# Designing a minibinder for a Rieske domain-containing protein

A site that mixes greasy side chains with both kinds of charge poses an awkward chemical problem: a binder must cover the nonpolar surface without stranding charged groups away from water or a partner. The target here, a Rieske domain-containing protein from Bacteroidota, offers such a site, built mostly from loops.

Target sequence: MNRREFISTTCFTCIGGTSLSALLTSCGSTKYVNGALETSGISIPLSEFVYEQKGKLLSRQFVVVHHDELEFPIYVYKISENSYSALWMKCTHQGSELNASGDHLYCSSHGSEFDKTGKVTHGPAEKSLRSFPVTTTIDKIIIELKK

Starting binder, 68 residues: DMKRMIQEIILRLYLARIRLQDELEDLEEELKKDPKNKKVKRKIRIVKMKLRIVERMIEFYIRLHENV

Co-folded model of the target and the binder:
């Protein structure tokens, strides 16, 4: 399968493919969220992970958090209702900003790729992404930058 | 206002610490490849000193934020 055929198949199978959860993640637009300052880091409302489609409430798997003071965005992945991971979107190869694509991240400068836990899946990067602890409250998550 | 300004300083200090931690990790790997490199050893010592300063500044501004 060449690159043109792969791209076309992935987009068209969003309607009827057997791997709908993965394809829905690939076909969905990335949600960007402006974070709020906390003493320990940056927070976002839990409601940013919820959206409505055809009268049903659905949950996003990830969001990308930004703030004017952040040099790089933070990829926040929902593991469960009370568990989130947060990845610094700075490539460990040469420090370029990463892009999110579903449950993985990639660097357009030299082609490094990382999974949703920040582990390298394709070089030239050799080190995992920096991650931050996440604290969940009743109505928000806090990405803990003090640690 | 004062509280927001202190929060912005704390955020910038967290970001400075991240940059210094990344630099230290890179230098330690470089030293591992060339253990006799005196320039790298000096750079590590300087980065570690900067980290101690930044961490003390973080502690100071957190306490200031709590008291304002």
């Amino acid at each position: 399968m060449n690159r043109r055929e792969f791209i076309s198949t992935t987009c068209f199978t969003c309607i009827g493919g057997t791997s709908l959860s993965a394809l829905l993640t690939s076909c969905g637009s990335t949600k960007y969220v402006n974070g709020a300052l906390e003493t320990s880091g940056i927070s976002i409302p839990l409601s940013e992970f919820v959206y409505e489609q055809k009268g049903k409430l659905l949950s996003r798997q990830f969001v990308v958090v930004h703030h004017d003071e952040l040099e790089f965005p933070i990829y926040v992945y929902k593991i469960s209702e009370n568990s989130y991971s947060a990845l610094w979107m700075k490539c460990t190869h040469q420090g370029s900003e990463l892009n999110a694509s579903g449950d993985h991240l990639y660097c357009s400068s030299h082609g490094s790729e990382f999974d949703k836990t920040g582990k390298v899946t394709h070089g030239p990067a050799e080190k995992s992404l920096r991650s931050f602890p996440v604290t969940t409250t009743i109505d928000k998550i806090i990405i803990e930058l003090k640690k | 206002d004062m509280k927001r300004m202190i929060q912005e300083i704390i955020l910038r200090l967290y970001l400075a610490r991240i940059r210094l931690q990344d630099e230290l990790e890179d230098l330690e790997e470089e030293l591992k490849k060339d253990p006799k490199n005196k320039k790298v050893k000096r750079k590590i010592r300087i980065v570690k000193m900067k980290l101690r300063i930044v961490e003390r500044m973080i502690e100071f501004y957190i306490r200031l934020h709590e008291n304002v």

The binder's first helix runs from target L37 and the acidic loop of target D68, E69 and E71, past target W88 and F132, to the basic target residues K90, R130 and K127. Its second helix touches target T39.

All structures and binding effects described here come from computer prediction, not laboratory measurement. Each round makes substitutions in the parent, meaning the best design so far. Target residues are labelled as such, and all others belong to the binder.

## Round 1: Y14L and I18S

Q: Are Y14L and I18S together predicted to make a better or a worse binder?

A: A worse binder, so the parent stays. In the middle of helix 1, Y14 hydrogen-bonds to the backbone of target T39 and rests against target S40, L145 and K146, while I18 lies on target R130 and F132. The variant cannot be placed reliably on the target. Shrinking both side chains probably removes useful packing, but their effects cannot be separated.

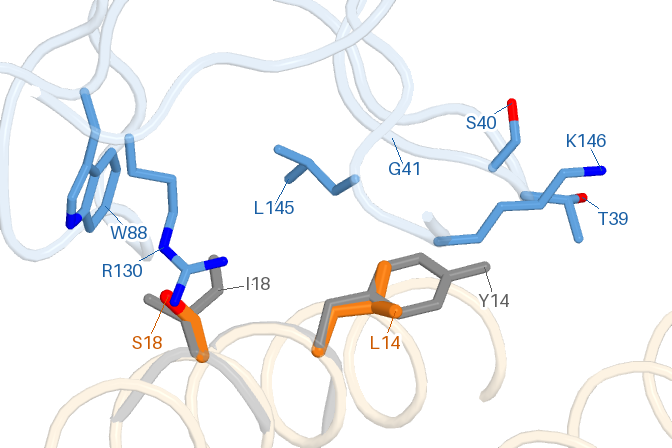
Y14L and I18S laid onto the parent's pose, with old side chains gray, new ones orange, and target residues including T39, W88, R130 and L145 blue. The close-ups each come from a single predicted structure, whose polar contacts are dashed; some don't hold up in repeat predictions, and the text doesn't count them.

## Round 2: I10A

Q: Is the predicted effect of I10A on affinity positive, negative, or null?

A: Negative, and I10 is kept. Either side chain at this helix 1 position only grazes target T39. Elsewhere, Q7 gains contact with target E38, and H65 replaces I62 in packing against target T39. These small shifts do not explain the decline.

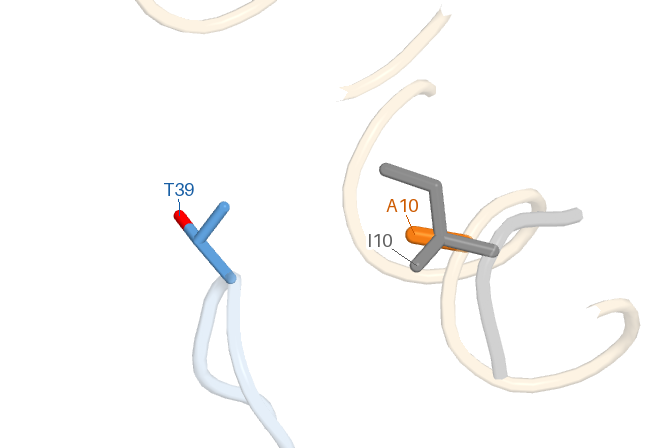
I10A beside target T39.

## Round 3: E8K and R19G

Q: Would the variant with E8K and R19G be expected to bind less well than the parent?

A: No, about as well, and the parent stays. On helix 1, E8 sits near the like charge of target E69, whereas K8 just brushes target L37 and E69. G19 gives up the salt bridge from R19 to target E71. D22 also loses its bridge to target K90, and helix 2 loses contacts with target T39. Relief of repulsion at position 8 may offset these losses.

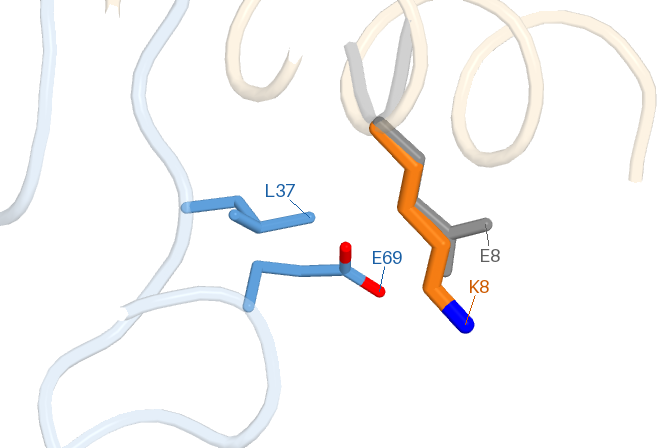
E8K with target L37 and E69.

## Round 4: R19Q

Q: In the prediction, does the R19Q variant bind less well than the parent?

A: Yes, less well, so R19 remains. Neutral glutamine hardly reaches target E71 and cannot replace the salt bridge. Contacts also lapse between Q7 and target L37, and between R17 and target L145 and K146. A positive charge seems useful here, which supports the idea that round 3 combined opposing effects.

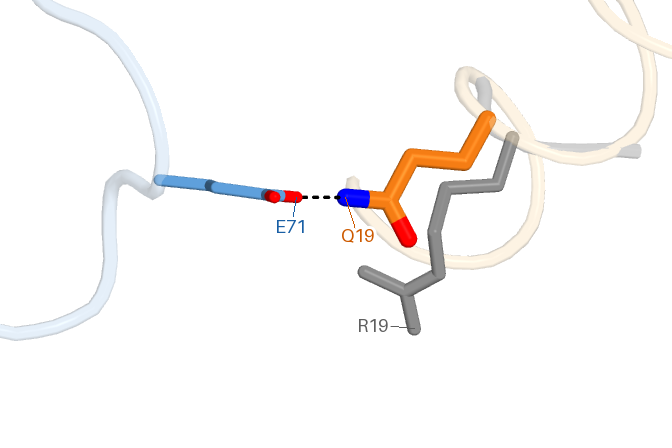
R19Q beside target E71.

## Round 5: D22W

Q: Can you say whether D22W raises predicted binding?

A: It doesn't; it lowers it sharply and is discarded. D22, on helix 1, forms salt bridges with target K90 and R130. The variant has no dependable bound arrangement, so its contacts are unknown. A small carboxylate presumably suits this basic spot far better than a bulky, uncharged ring.

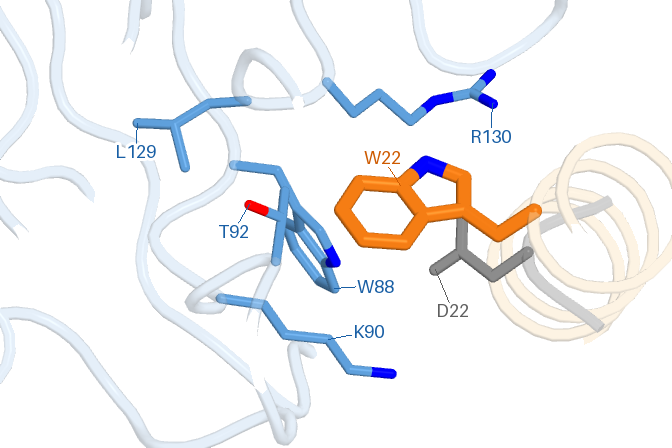
D22W among target W88, K90, T92, L129 and R130.

## Round 6: R17H

Q: Does R17H turn the parent into a better or a worse predicted binder?

A: Neither; it stays comparable, and R17 is retained. From helix 1, arginine hydrogen-bonds to the backbone of target L145 and K146, whereas histidine leans on target K147. E25 gains a salt bridge to target R130 but stops packing against target K127, and helix 2 loses contacts with target T39. The arginine's hydrogen bonds appear replaceable.

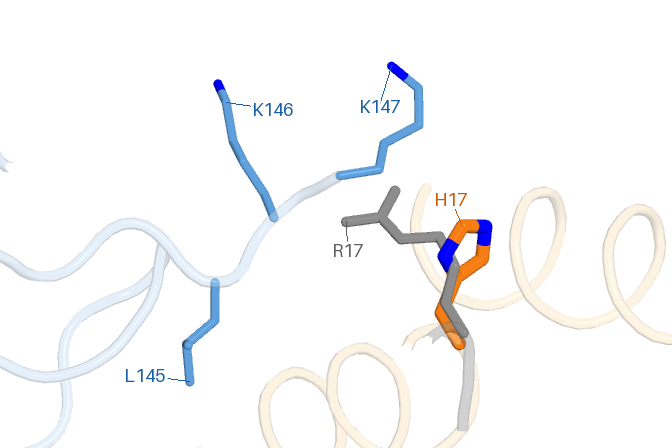
R17H with target L145, K146 and K147.

## Round 7: E8R and Q21E

Q: Is the computed effect of E8R with Q21E on affinity positive, negative, or null?

A: Strongly positive, and this variant becomes the parent. R8 replaces a like-charge encounter with packing and a salt bridge to target E69. Farther along helix 1, E21 turns the glutamine's hydrogen bond to target R130 into a salt bridge. Y14 also settles against target T39, while R17 stops packing against target K146. Both substitutions complement the local charge, a likely reason for the gain, though neither can be credited alone.

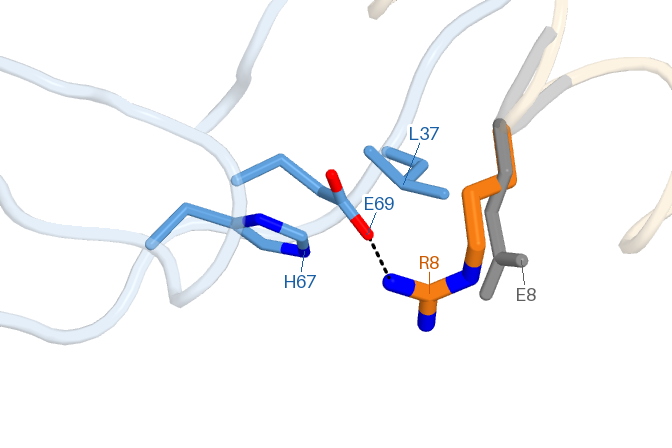
E8R with target L37, H67 and E69.

## Round 8: I62K

Q: Would the I62K variant be expected to bind less well than the parent?

A: No, it is predicted to bind better, and it is carried forward. On helix 2, I62 rests against target T39, which K62 only skims. E21 gains contact with target K147, while Y14 and R17 lose contacts with target K146 and R12 loses packing against target E69. The contacts offer no clear explanation, though this edge of the interface may prefer a polar side chain.

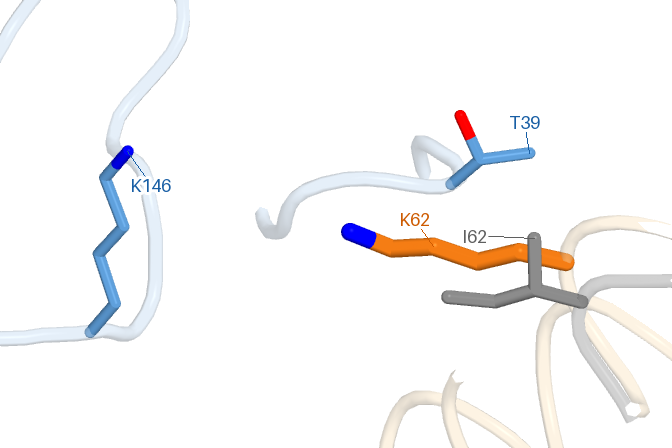
I62K near target T39 and K146.

## Round 9: L11F and R12H

Q: As modelled, does the variant with L11F and R12H bind less well than the parent?

A: Yes, less well, so neither is kept. On helix 1, F11 retains leucine's contacts with target L37 and E69 and adds target L70 and L145, but L15 loses touch with target L70. H12 offers target E69 a hydrogen bond and packing in place of a salt bridge. Crowding by the phenyl ring, the lost charge, or both could be responsible.

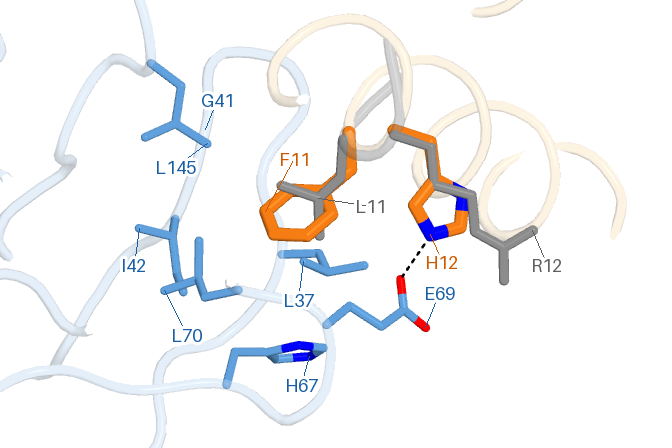
L11F and R12H with target residues including L37, E69, L70 and L145.

## Round 10: Q7L

Q: Does Q7L raise predicted binding?

A: It does, and the variant becomes the parent. Near the start of helix 1, Q7 lies against target L37 alone, while L7 extends across target L37, E38 and T39. With no other contacts changing, the likely benefit is broader nonpolar coverage of this loop.

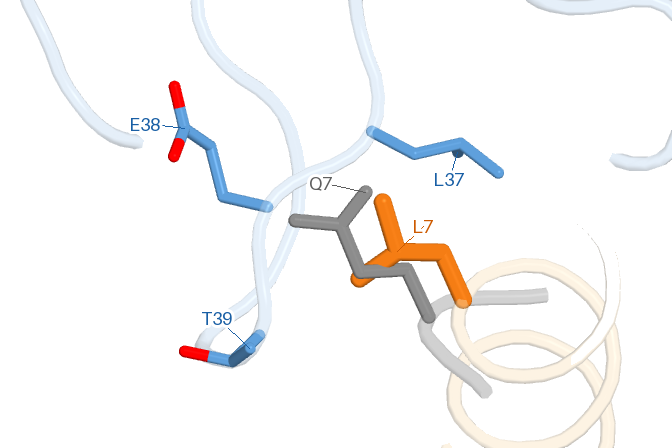
Q7L with target L37, E38 and T39.

## Round 11: R17E and I18V

Q: Do R17E and I18V make a better or a worse binder in the prediction?

A: A far worse binder, and both are dropped. R17 touches target L145 and K146, but E17 finds no lasting partner. V18 still meets target R130 and F132, yet lacks isoleucine's contact with target W88 and its backbone hydrogen bond to target R130. Salt bridges from D22 to target K90 and from E25 to target K127 also disappear. The shorter valine may underfill its space, although the charge reversal could matter too.

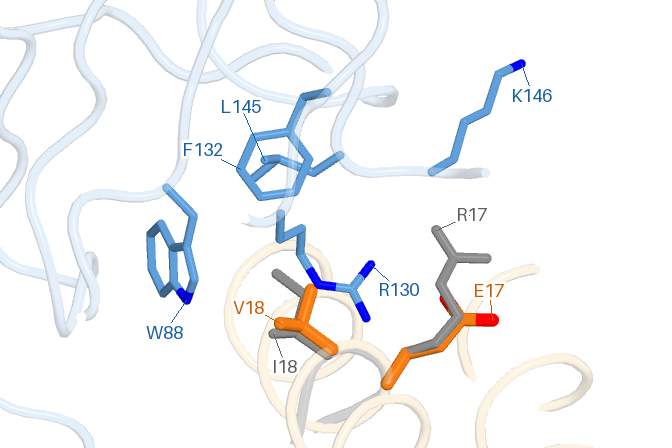
R17E and I18V with target W88, R130, F132, L145 and K146.

## Round 12: K62F

Q: Is the modelled effect of K62F on affinity positive, negative, or null?

A: Negative, so K62 stays. In this parent lysine rests on target T39, and phenylalanine reaches target K146 as well. Y14 and R17 also gain contacts with target K146, but L7 loses target E38 and I18 loses target W88. A hydrophobic group on helix 2 may draw helix 1 out of its preferred seat, a reading compatible with lysine outperforming isoleucine.

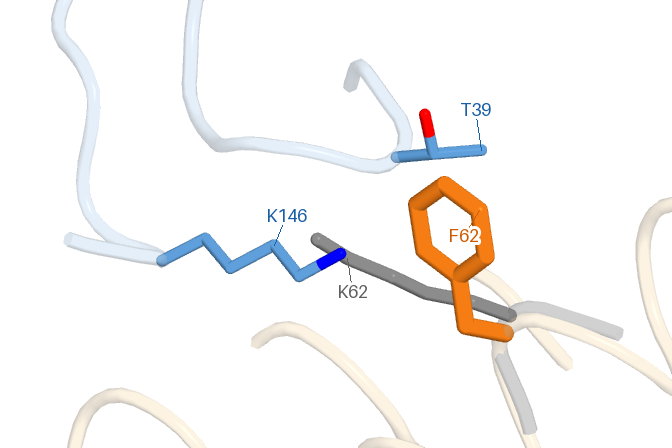
K62F near target T39 and K146.

## Round 13: R8Q and E29D

Q: Would the variant with R8Q and E29D be predicted to bind less well than the parent?

A: No, about as well, and the parent is unchanged. Q8 trades arginine's salt bridges to target D68 and E69 for contact with target L37. At the far end of helix 1, D29 preserves the bridge to target K127. Unless D29 hides a loss, position 8 does not need a positive charge, and avoiding an acid there may be what counts.

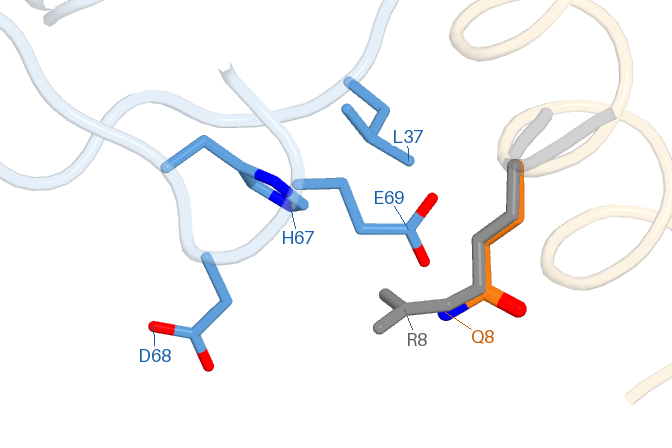
R8Q with target L37, H67, D68 and E69.

## Round 14: I18F

Q: Does the I18F variant bind less well than the parent, as computed?

A: Yes, less well, and I18 remains. F18 keeps the contacts with target W88, R130 and F132 and adds target L145, while L11 loses target L37. The ring may be too bulky to let the rest of the helix sit comfortably. Touching more of the target need not mean fitting it better.

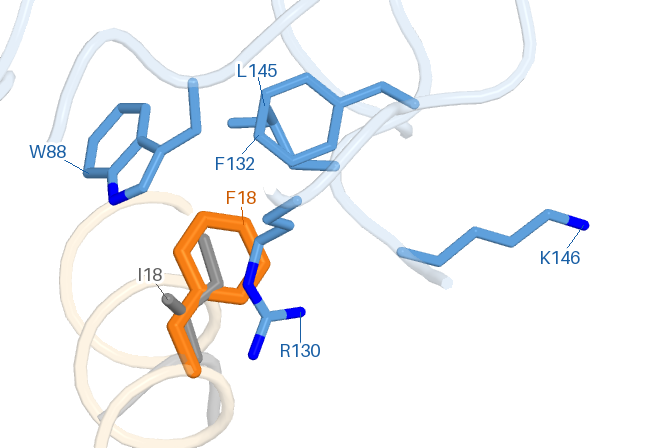
I18F among target W88, R130, F132, L145 and K146.

## Round 15: E25F

Q: Can you say whether E25F raises predicted binding?

A: It doesn't; predicted binding is flat, and E25 stays. Late in helix 1, F25 still lies against target K127 but cannot form glutamate's salt bridge. D26 and E29 lose their bridges to that lysine too. These pairings seem to add little, perhaps because water competes for them, or else the ring's packing compensates.

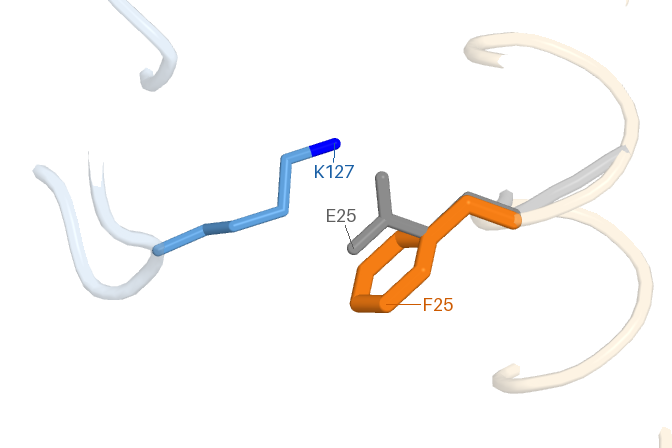
E25F beside target K127.

## Round 16: I18Q and E21D

Q: Should I18Q with E21D be expected to give a better or a worse binder?

A: A much worse binder, so the parent stands. There, I18 nestles against target W88, R130 and F132, and E21 pairs with target R130. The variant's placement is too uncertain to describe its contacts. Glutamine may be too polar for the aromatic patch and aspartate too short for the bridge, but neither is tested alone.

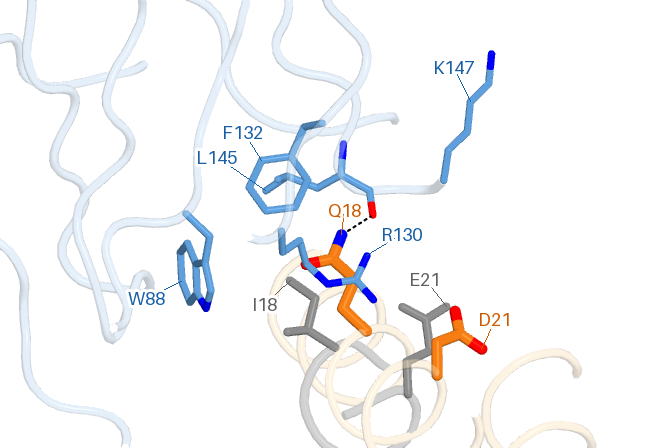
I18Q and E21D with target W88, R130, F132, L145 and K147.

## Round 17: R19Y and E21Q

Q: Is the predicted effect of R19Y with E21Q on affinity positive, negative, or null?

A: Strongly negative, and neither is adopted. Salt bridges give way to hydrogen bonds, from Y19 to target E71 and from Q21 to target R130. I18 also loses target W88, and D22 its bridge to target K90. Consistent with rounds 4 and 7, neutral polar groups appear to be poor stand-ins for these charges.

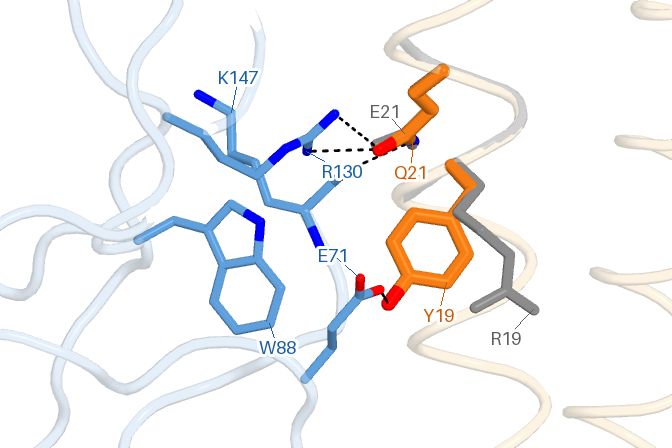
R19Y and E21Q with target E71, W88, R130 and K147.

## Round 18: I18S and K62I

Q: Would the variant with I18S and K62I be expected to bind less well than the parent?

A: Yes, far less well, so the parent is kept. S18 holds on to target R130 but loses target W88 and F132. I62 gives up lysine's contact with target T39 and only grazes target K146. L11 and Y14 gain packing, but L7 loses target E38, and D22 and E25 lose bridges to target K90 and K127, respectively. Both substitutions plausibly contribute, since serine leaves the aromatic patch uncovered and isoleucine reverses round 8.

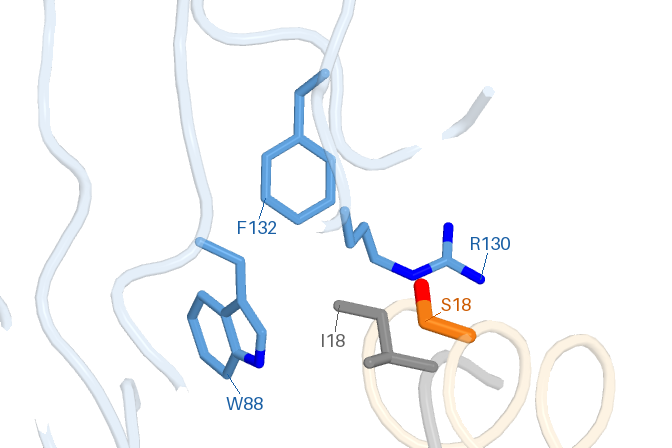
I18S with target W88, R130 and F132.

## What the predictions favor

The best design is the parent from round 10, carrying Q7L, E8R, Q21E and I62K. It is predicted to bind far better than the starting design, with a confidently modelled interface.

Final sequence: DMKRMILRIILRLYLARIRLEDELEDLEEELKKDPKNKKVKRKIRIVKMKLRIVERMIEFYKRLHENV

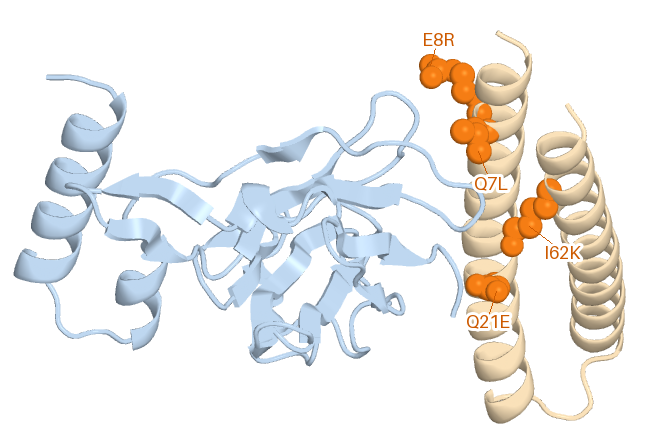
The whole final complex, with the target pale blue, the binder pale orange, and side chains that differ from the start as orange spheres.

The predictions favor an interface carried by helix 1, with L7, L11, Y14, L15 and I18 forming a largely nonpolar stripe. Leucine at position 7 covers the target's L37 loop. Isoleucine at position 18 appears to suit target W88 and F132: every variant with a smaller, more polar or larger residue there fares worse, although only phenylalanine is tested alone.

Beside that stripe, they favor matched charges: R19 for target E71, E21 for target R130, D22 for target K90 and R130, and possibly R12 for target E69. Position 8 accepts arginine or glutamine, position 17 tolerates histidine, and the acids facing target K127 seem negotiable. On helix 2, position 62 does better with lysine than with isoleucine or phenylalanine.

For predicted affinity, avoid an acid facing target E69, neutral replacements at positions 19, 21 and 22, and aromatic bulk added merely to touch more of the target.